# Nanobody recognition of a DUF3168 domain-containing protein

Target, the DUF3168 domain-containing protein of Pannonibacter phragmitetus: MAYRGRGEELPGAGGGGPGRAAALDPVPVRGGRGMTGEMALRDALIARLSTDADLTLILGAGHVHDGAPRSAAHPYLTLESITSRPLAGEPDEGMEHQVVLALYSRADSRDEAVKGVMAAAAALYGSSLSLNGWHLADLRAVETSSERLRDGRSWRAALRLRAVAGPED

Starting nanobody binder, numbered sequentially along the chain: QVQLVESGGGLVRTGGSLRLSCAASGSTSSILATKWYRQAPGLQREWIATIYSEAGPSYASSVEGRFTGSRENEETVYLYLNNLEPEDTAVYYCEVQFLGDSPPYWGQGTQVTVSS

Predicted structure:
């Protein structure tokens, strides 16, 4: 089961099947909608997280970034990475995306950072994300973690998401 | 499969209190959060509270200070509704979200009616 949403479900994403050729080529995607859907996913995630009431209460307005500016005010949430791969080795069958969101906090304990990534996960569950040129078949929070950073003052919490998307039409 | 049971609604006078309950069972995945929403007739559903498995709860400004959520155990969350006002009249829904599992689960809702 690769996708569950409000009243719609699509077949699950294929597992890590074999690639195409012995030398792995860059993954081609259909033109006109982005190579892999990565940018469409980035845009949808940032838009949804930036407007969530609970997450905004935790972070303050304007604290969700694709890349945090050097002077970003804490706490903030950033989209740290997206790794995209074709399903079953074939790009026109869909794409799998692994996303890491990270929240940085200067609170006295991990509590603010942990609450923030939990709020981010909760914001994304059941949401109708619109990916330009792609349909989102599945989006799940699959792992969380938290750690104190080496500066001894900051906490980082991470949220790993798995998304499966197919080209529209 | 996951079973979700909501209860605790009823008719109460202004200034009264109720305790709503949301019990979820049947999943091997950890619960991430239980969200409470309400919907009055003719209005859109309003988020009112989130009770996290590993963090303190959050409340919408419309209910902060009057409503309190708590997690009783891994399966059960309570929402205490205090100092109820007629505008709190609505069907209250819980939504349970599991880490790494299928989309959120909803109950049928429990009616809260506050009379003057």
């Amino acid at each position: 089961m690769a996708y569950r949403g409000r009243g719609e479900e699509l077949p699950g994403a294929g597992g890590g099947g074999p690639g195409r050729a012995a030398a792995l080529d860059p993954v081609p995607v259909r033109g006109g909608r982005g190579m892999t859907g990565e940018m469409a996913l980035r845009d949808a995630l940032i838009a949804r997280l930036s407007t969530d009431a609970d997450l905004t209460l935790i972070l303050g307005a304007g604290h969700v970034h694709d890349g945090a500016p050097r002077s970003a005010a804490h706490p903030y949430l950033t989209l740290e990475s997206i790794t995209s791969r074709p399903l079953a080795g074939e790009p026109d069958e869909g794409m799998e995306h692994q996303v890491v969101l990270a929240l940085y906090s200067r609170a006295d304990s991990r509590d603010e950072a942990v609450k923030g990534v939990m709020a981010a996960a909760a914001a994304l569950y059941g949401s109708s994300l619109s990916l330009n040129g792609w349909h989102l078949a599945d989006l799940r929070a699959v792992e969380t973690s938290s750690e104190r950073l080496r500066d001894g003052r900051s906490w980082r919490a991470a949220l790993r998401l798995r998304a499966v998307a197919g080209p529209e039409d | 499969q996951v079973q979700l049971v909501e209860s605790g609604g009823g008719l109460v006078r202004t200034g009264g209190s109720l305790r709503l309950s949301c019990a979820a069972s049947g999943s091997t995945s950890s619960i991430l959060a239980t969200k409470w929403y309400r919907q009055a007739p003719g209005l859109q559903r309003e988020w009112i509270a989130t009770i996290y498995s590993e963090a303190g709860p959050s409340y919408a400004s419309s209910v902060e200070g009057r409503f309190t959520g708590s997690r009783e155990n891994e399966e059960t969350v309570y929402l205490y509704l205090n100092n109820l006002e007629p505008e709190d009249t609505a069907v209250y829904y819980c939504e349970v979200q599991f880490l790494g599992d299928s989309p959120p689960y909803w109950g049928q809702g429990t009616q809260v009616t506050v009379s003057s």

All structures and outcomes here come from computational prediction and have not been tested by experiment.

## The CDR3 loop

The first variant carries D101Y, replacing a binder aspartate that only grazes target Y125 and R140. The predicted effect is unfavorable for binding, and the starting design remains the running best. The tyrosine is just as peripheral as the aspartate. Binder L99 picks up target V142, but binder L32 loses A121, and binder Q97 loses its hydrogen bond to the A122 backbone. The ring seems to disturb other contacts while adding little itself.

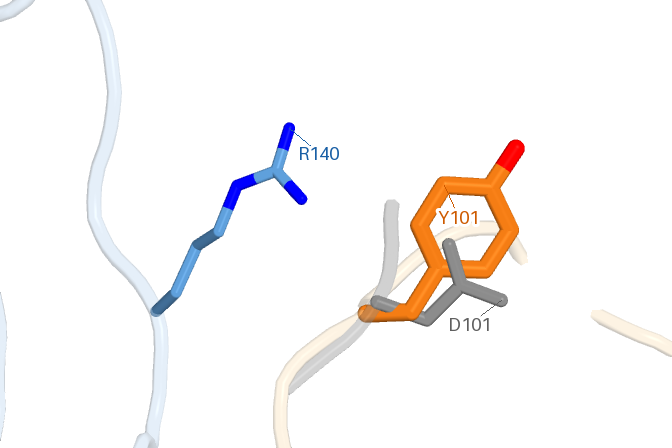
Close-up of D101Y with target R140, showing the old side chain in gray, the new one in orange and the target in blue. These views use one predicted model apiece and draw its polar contacts as dashes; the description keeps to bonds found in a majority of the models.

P104T replaces a proline that rests against target Y125 and G126. Carrying P104T, the nanobody is probably a stronger binder, and it becomes the running best. The threonine keeps only Y125, and binder L99 leaves target A141. However, binder L32 now reaches A122, and binder Q97 hydrogen-bonds to the Y125 backbone. Removing the proline's constraint may let the loop settle more comfortably against this target helix.

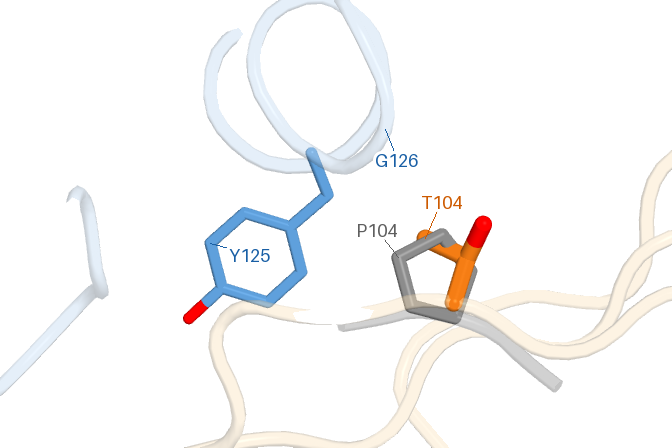
Close-up of P104T with target Y125 and G126.

## Aromatic and polar positions in CDR2 and CDR3

Y52I changes a CDR2 tyrosine that hydrogen-bonds to target D54 and lies against D54, K115, M118 and A119. With Y52I in place, the binder is predicted to fall far short of the running best, and the mutation is dropped. No reliable binding arrangement emerges. Tyrosine offers a flat face for packing and a hydroxyl for the aspartate, and isoleucine probably cannot replace that combination.

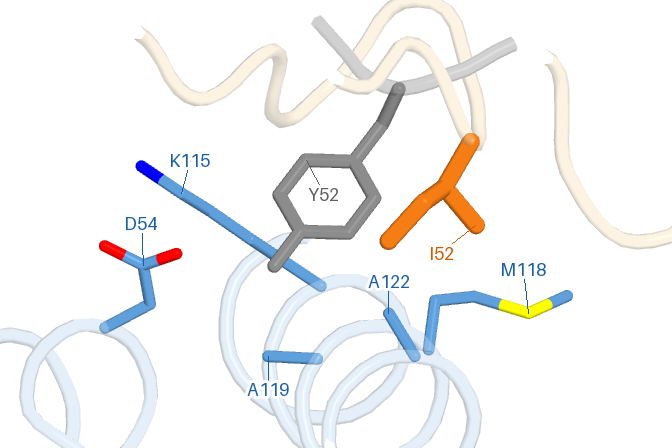
Close-up of Y52I with target D54, K115, M118, A119 and A122.

S102Q lengthens a CDR3 serine that hydrogen-bonds to target D138. The result is probably a much worse binder and is set aside. The D138 bond disappears, and the backbones of binder Q102 and F98 bond to target Y125, while binder L32 and Q97 lose their hold on that tyrosine. The rearrangement around Y125 may be costly, although this exchange of contacts does not explain so large a decline.

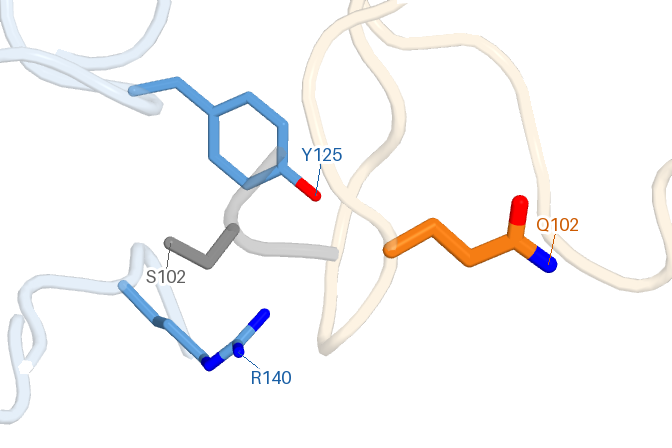
Close-up of S102Q with target Y125 and R140, with the old binder laid onto the new pose.

Y59W enlarges a CDR2 residue that makes only glancing contact with target L57. In the predictions this variant underperforms the running best, which stays unchanged. The tryptophan gets no better grip on L57. As with S102Q, binder L32 and Q97 lose contacts with target Y125, and backbone bonds form in their place, here from binder F98 and P103. The extra bulk apparently brings no local return.

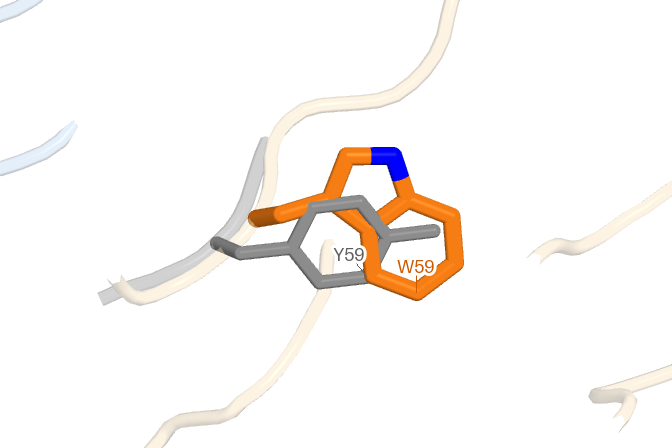
Close-up of Y59W, with no target residue near enough to be drawn.

## Side chains facing target A122

L32E puts an acid in CDR1, where leucine nestles among target M118, A121, A122 and Y125. Its predicted effect is strongly unfavorable for binding, so the leucine stays. The variant cannot be placed on the target with confidence. This helix face is largely nonpolar, and a glutamate there would probably shed water without finding a compensating charge.

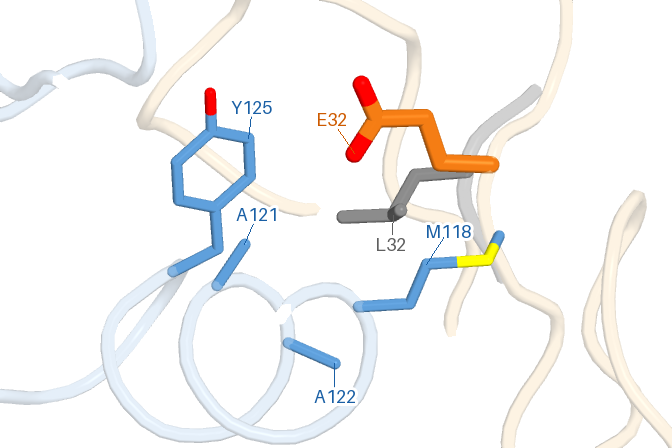
Close-up of L32E with target M118, A121, A122 and Y125, with the variant laid onto the earlier design's pose.

K35G removes a CDR1 lysine that leans on target A122 and hydrogen-bonds to its backbone, while sitting near the like charge of target R48. Carrying K35G, the nanobody is probably a far weaker binder than the running best, and the mutation is discarded. The glycine makes no lasting contact, and the binder adopts a different pose. The lysine's packing and hydrogen bond appear to matter more than any repulsion from R48.

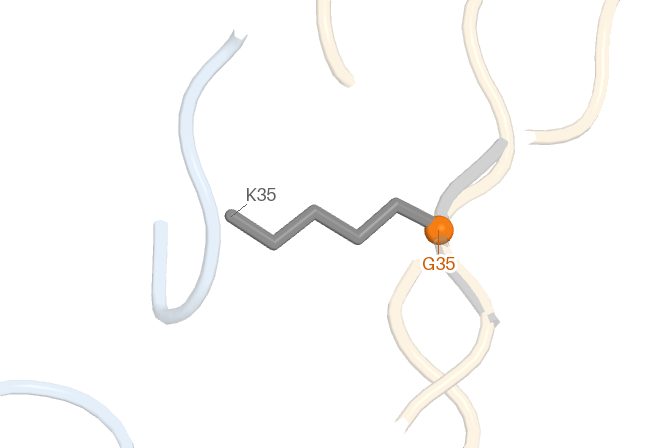
Close-up of K35G, with the old binder laid onto the new pose and no target residue near enough to be drawn.

## CDR3 and the neighboring loops

L99W alters a CDR3 leucine that has no persistent target contact in the running best. With L99W in place, the binder is predicted to outperform that design and replaces it. The indole ring lies against A141 and T144 in a target strand. Its greater reach and broad face probably cover a surface that leucine leaves unused.

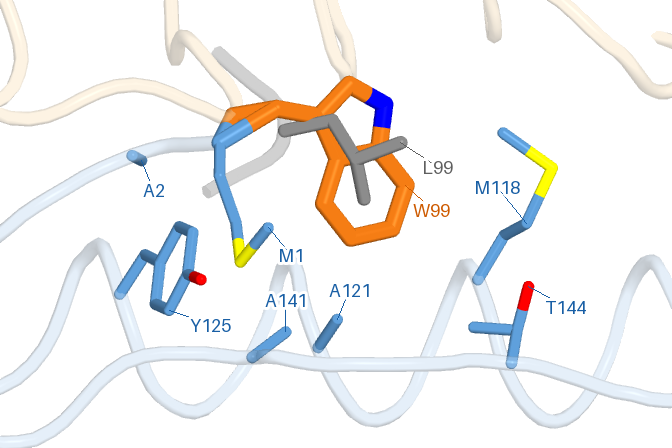
Close-up of L99W with target residues including M118, A121, Y125, A141 and T144.

L32S/G56A/F98L changes all three binder loops. L32 contacts target M118, A121, A122 and Y125, the G56 backbone hydrogen-bonds to target K115, and F98 brushes Y125. This is probably a much worse binder, and none of the mutations is kept. No dependable pose is found. Losing nonpolar bulk at position 32 would fit the L32E result, but the other mutations may share the blame.

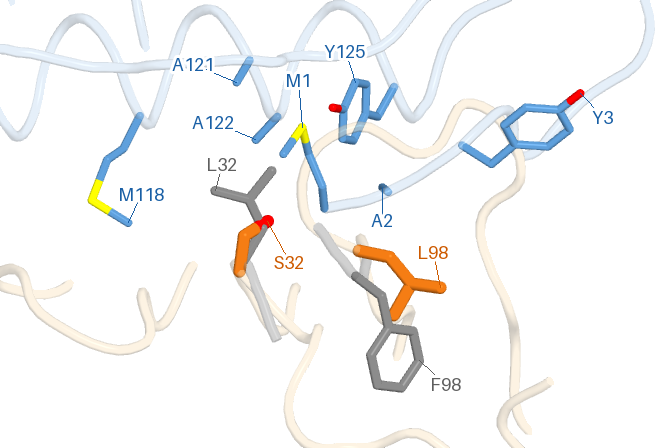
Close-up of L32S and F98L with target residues including M118, A121, A122 and Y125, with the variant laid onto the earlier design's pose.

Q97F/F98Y/S102R lies wholly within CDR3. Binder Q97 touches target A122 and hydrogen-bonds to its backbone, F98 skims Y125, and S102 by now has no stable partner. The set is predicted to surpass the running best and is carried forward whole.

F97 spreads over target A122, Y125 and G126, while Y98 remains marginal. R102 lies along target Y125 and L139 and hydrogen-bonds to the S127 backbone. Elsewhere, binder K35 exchanges its A122 contacts for a salt bridge with target D52, W99 gains M118, and L32 loses Y125. A flat ring suits the small alanine and glycine of this helix, and arginine combines a long stem for packing with a hydrogen-bonding tip. Both are plausible contributors, but no variant separates the three mutations.

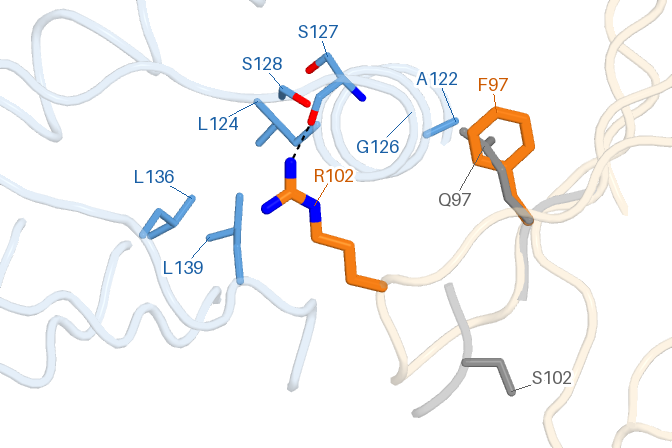
Close-up of S102R and Q97F with target residues including A122, G126, S127 and L139, with the old binder laid onto the new pose.

## CDR2 and CDR1 against target D54, K115 and M118

T50W replaces a small CDR2 residue that hydrogen-bonds to target D54. The predicted effect is highly unfavorable for binding, and threonine is retained. The modelled complex has no trustworthy pose. Tryptophan removes the hydroxyl and probably crowds the polar network around the aspartate.

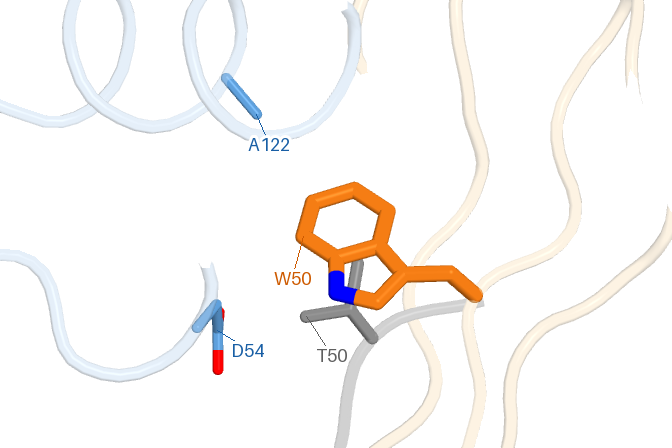
Close-up of T50W with target D54 and A122.

L32K/G56S/G100D introduces two charges and a hydroxyl. Binder L32 sits against target M118, A121 and A122, the G56 backbone bonds to K115, and the G100 backbone bonds to Y125 and R140. Carrying this set, the nanobody is probably a far weaker binder, so the running best stands. K32 only grazes M118, and S56 preserves the K115 bond. D100 holds no steady contact, even though the glycine it replaces bonded to positively charged R140. The pose shifts, and binder F97 loses target G126. Charge on the nonpolar patch and loss of glycine's backbone freedom are both possible causes.

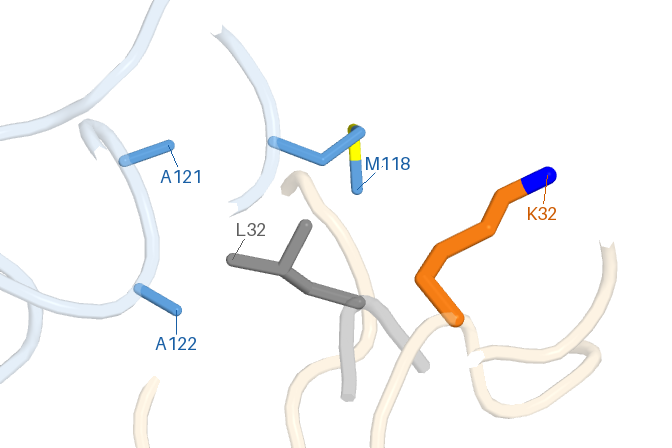
Close-up of L32K with target M118, A121 and A122.

Y52W returns to the binder tyrosine that bonds to target D54 and covers K115, M118 and A119. With Y52W in place, the binder is expected to underperform the running best by a wide margin, and the mutation is not adopted. The tryptophan touches all those residues and A122 as well, but makes no hydrogen bond to D54. Binder S58 also loses its D54 bond, and binder K35 switches its salt bridge from D52 to D54. Together with Y52I, this suggests that nonpolar coverage cannot substitute for a well-placed hydroxyl.

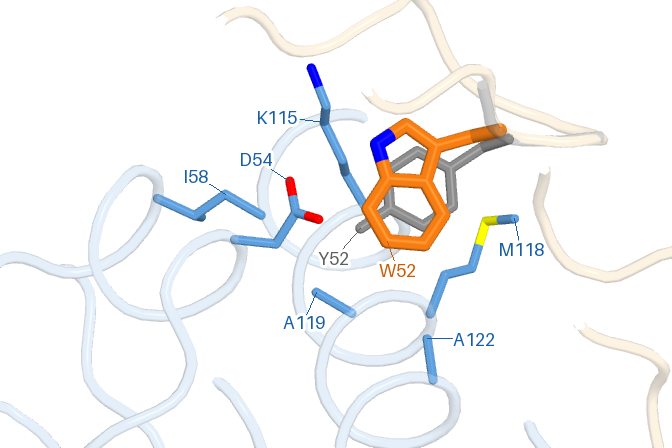
Close-up of Y52W with target D54, I58, K115, M118, A119 and A122.

P57V replaces a CDR2 proline whose backbone hydrogen-bonds to target K115. The variant is probably a much worse binder, and the proline stays. Valine keeps that bond and binder L32 regains target Y125, but the neighboring G56 loses its K115 bond and binder K35 loses its salt bridge with D52. The proline may hold the loop in a shape that presents both backbone groups to the lysine.

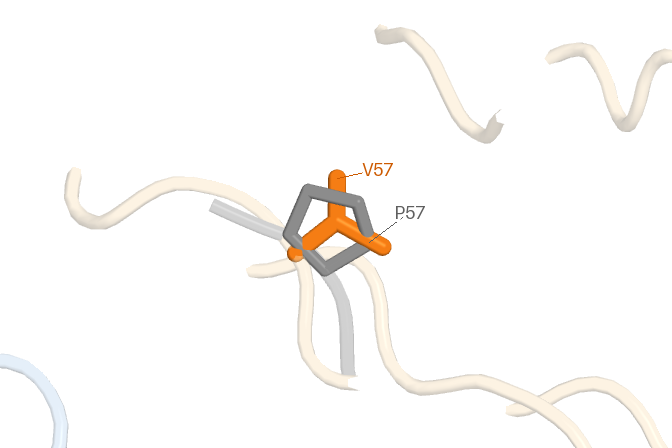
Close-up of P57V, with no target residue near enough to be drawn.

L32I/S53Y/S58L spans CDR1 and CDR2. Binder L32 contacts target M118, A121 and A122, S53 lightly touches M118, and S58 hydrogen-bonds to D54 and K115. Its predicted standing is below the running best, and the set is left behind. I32 stays on the nonpolar patch, trading A122 for Y125, and Y53 remains peripheral. L58 rests against target D54 and I58 without the serine's hydrogen bonds. Binder K35 moves from D52 to D54, and framework W47 slides from A53 and D54 to L57. The missing serine hydroxyl is a reasonable suspect, though its effect is not isolated.

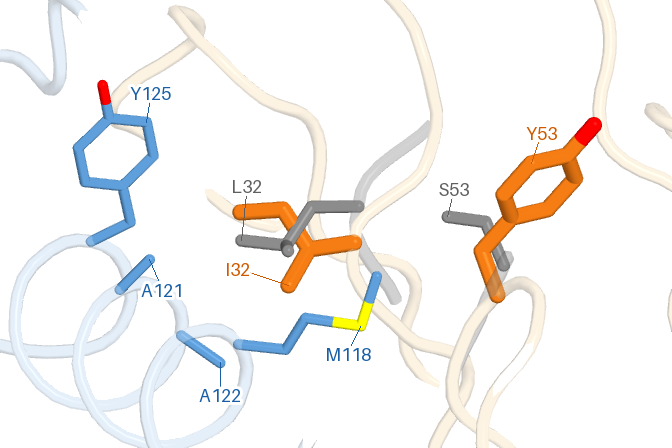
Close-up of L32I and S53Y with target M118, A121, A122 and Y125.

## The assembled interface

The best design overall carries Q97F/F98Y/L99W/S102R/P104T, all in CDR3. It has a confidently modelled interface and is predicted to bind far better than the starting nanobody.

Final sequence: QVQLVESGGGLVRTGGSLRLSCAASGSTSSILATKWYRQAPGLQREWIATIYSEAGPSYASSVEGRFTGSRENEETVYLYLNNLEPEDTAVYYCEVFYWGDRPTYWGQGTQVTVSS

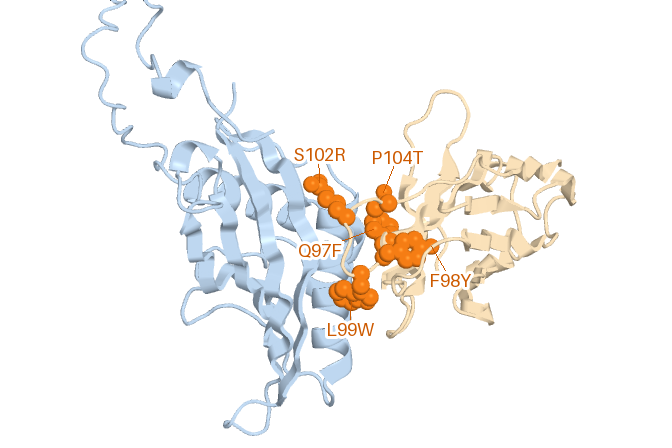
The whole final complex, with the target in pale blue, the binder in pale orange and the side chains that differ from the start as orange spheres.

On the target helix running from M118 to G126, the predictions favor nonpolar coverage: leucine at binder position 32, and tryptophan at 99 bridging from M118 to the strand at A141 and T144. They favor threonine over proline at 104, beside target Y125. Phenylalanine at 97 and arginine at 102 extend the coverage, although they are supported only as a set with Y98.

Around target D52, D54 and K115, the predictions favor precise polar contacts. Binder T50, Y52 and S58 supply hydroxyls to D54, K35 pairs with D52, and the backbone of G56 and P57 engages K115, with framework W47 resting on A53 and D54. In CDR3, the backbone of G100 holds target Y125 and R140.

The predictions argue against charge at binder position 32, removal of the K35 side chain, loss of the proline at 57 and nonpolar replacements for the hydroxyls facing D54. They also disfavor glutamine at 102, and larger rings at 59 or 101, where the added bulk finds little target surface to cover.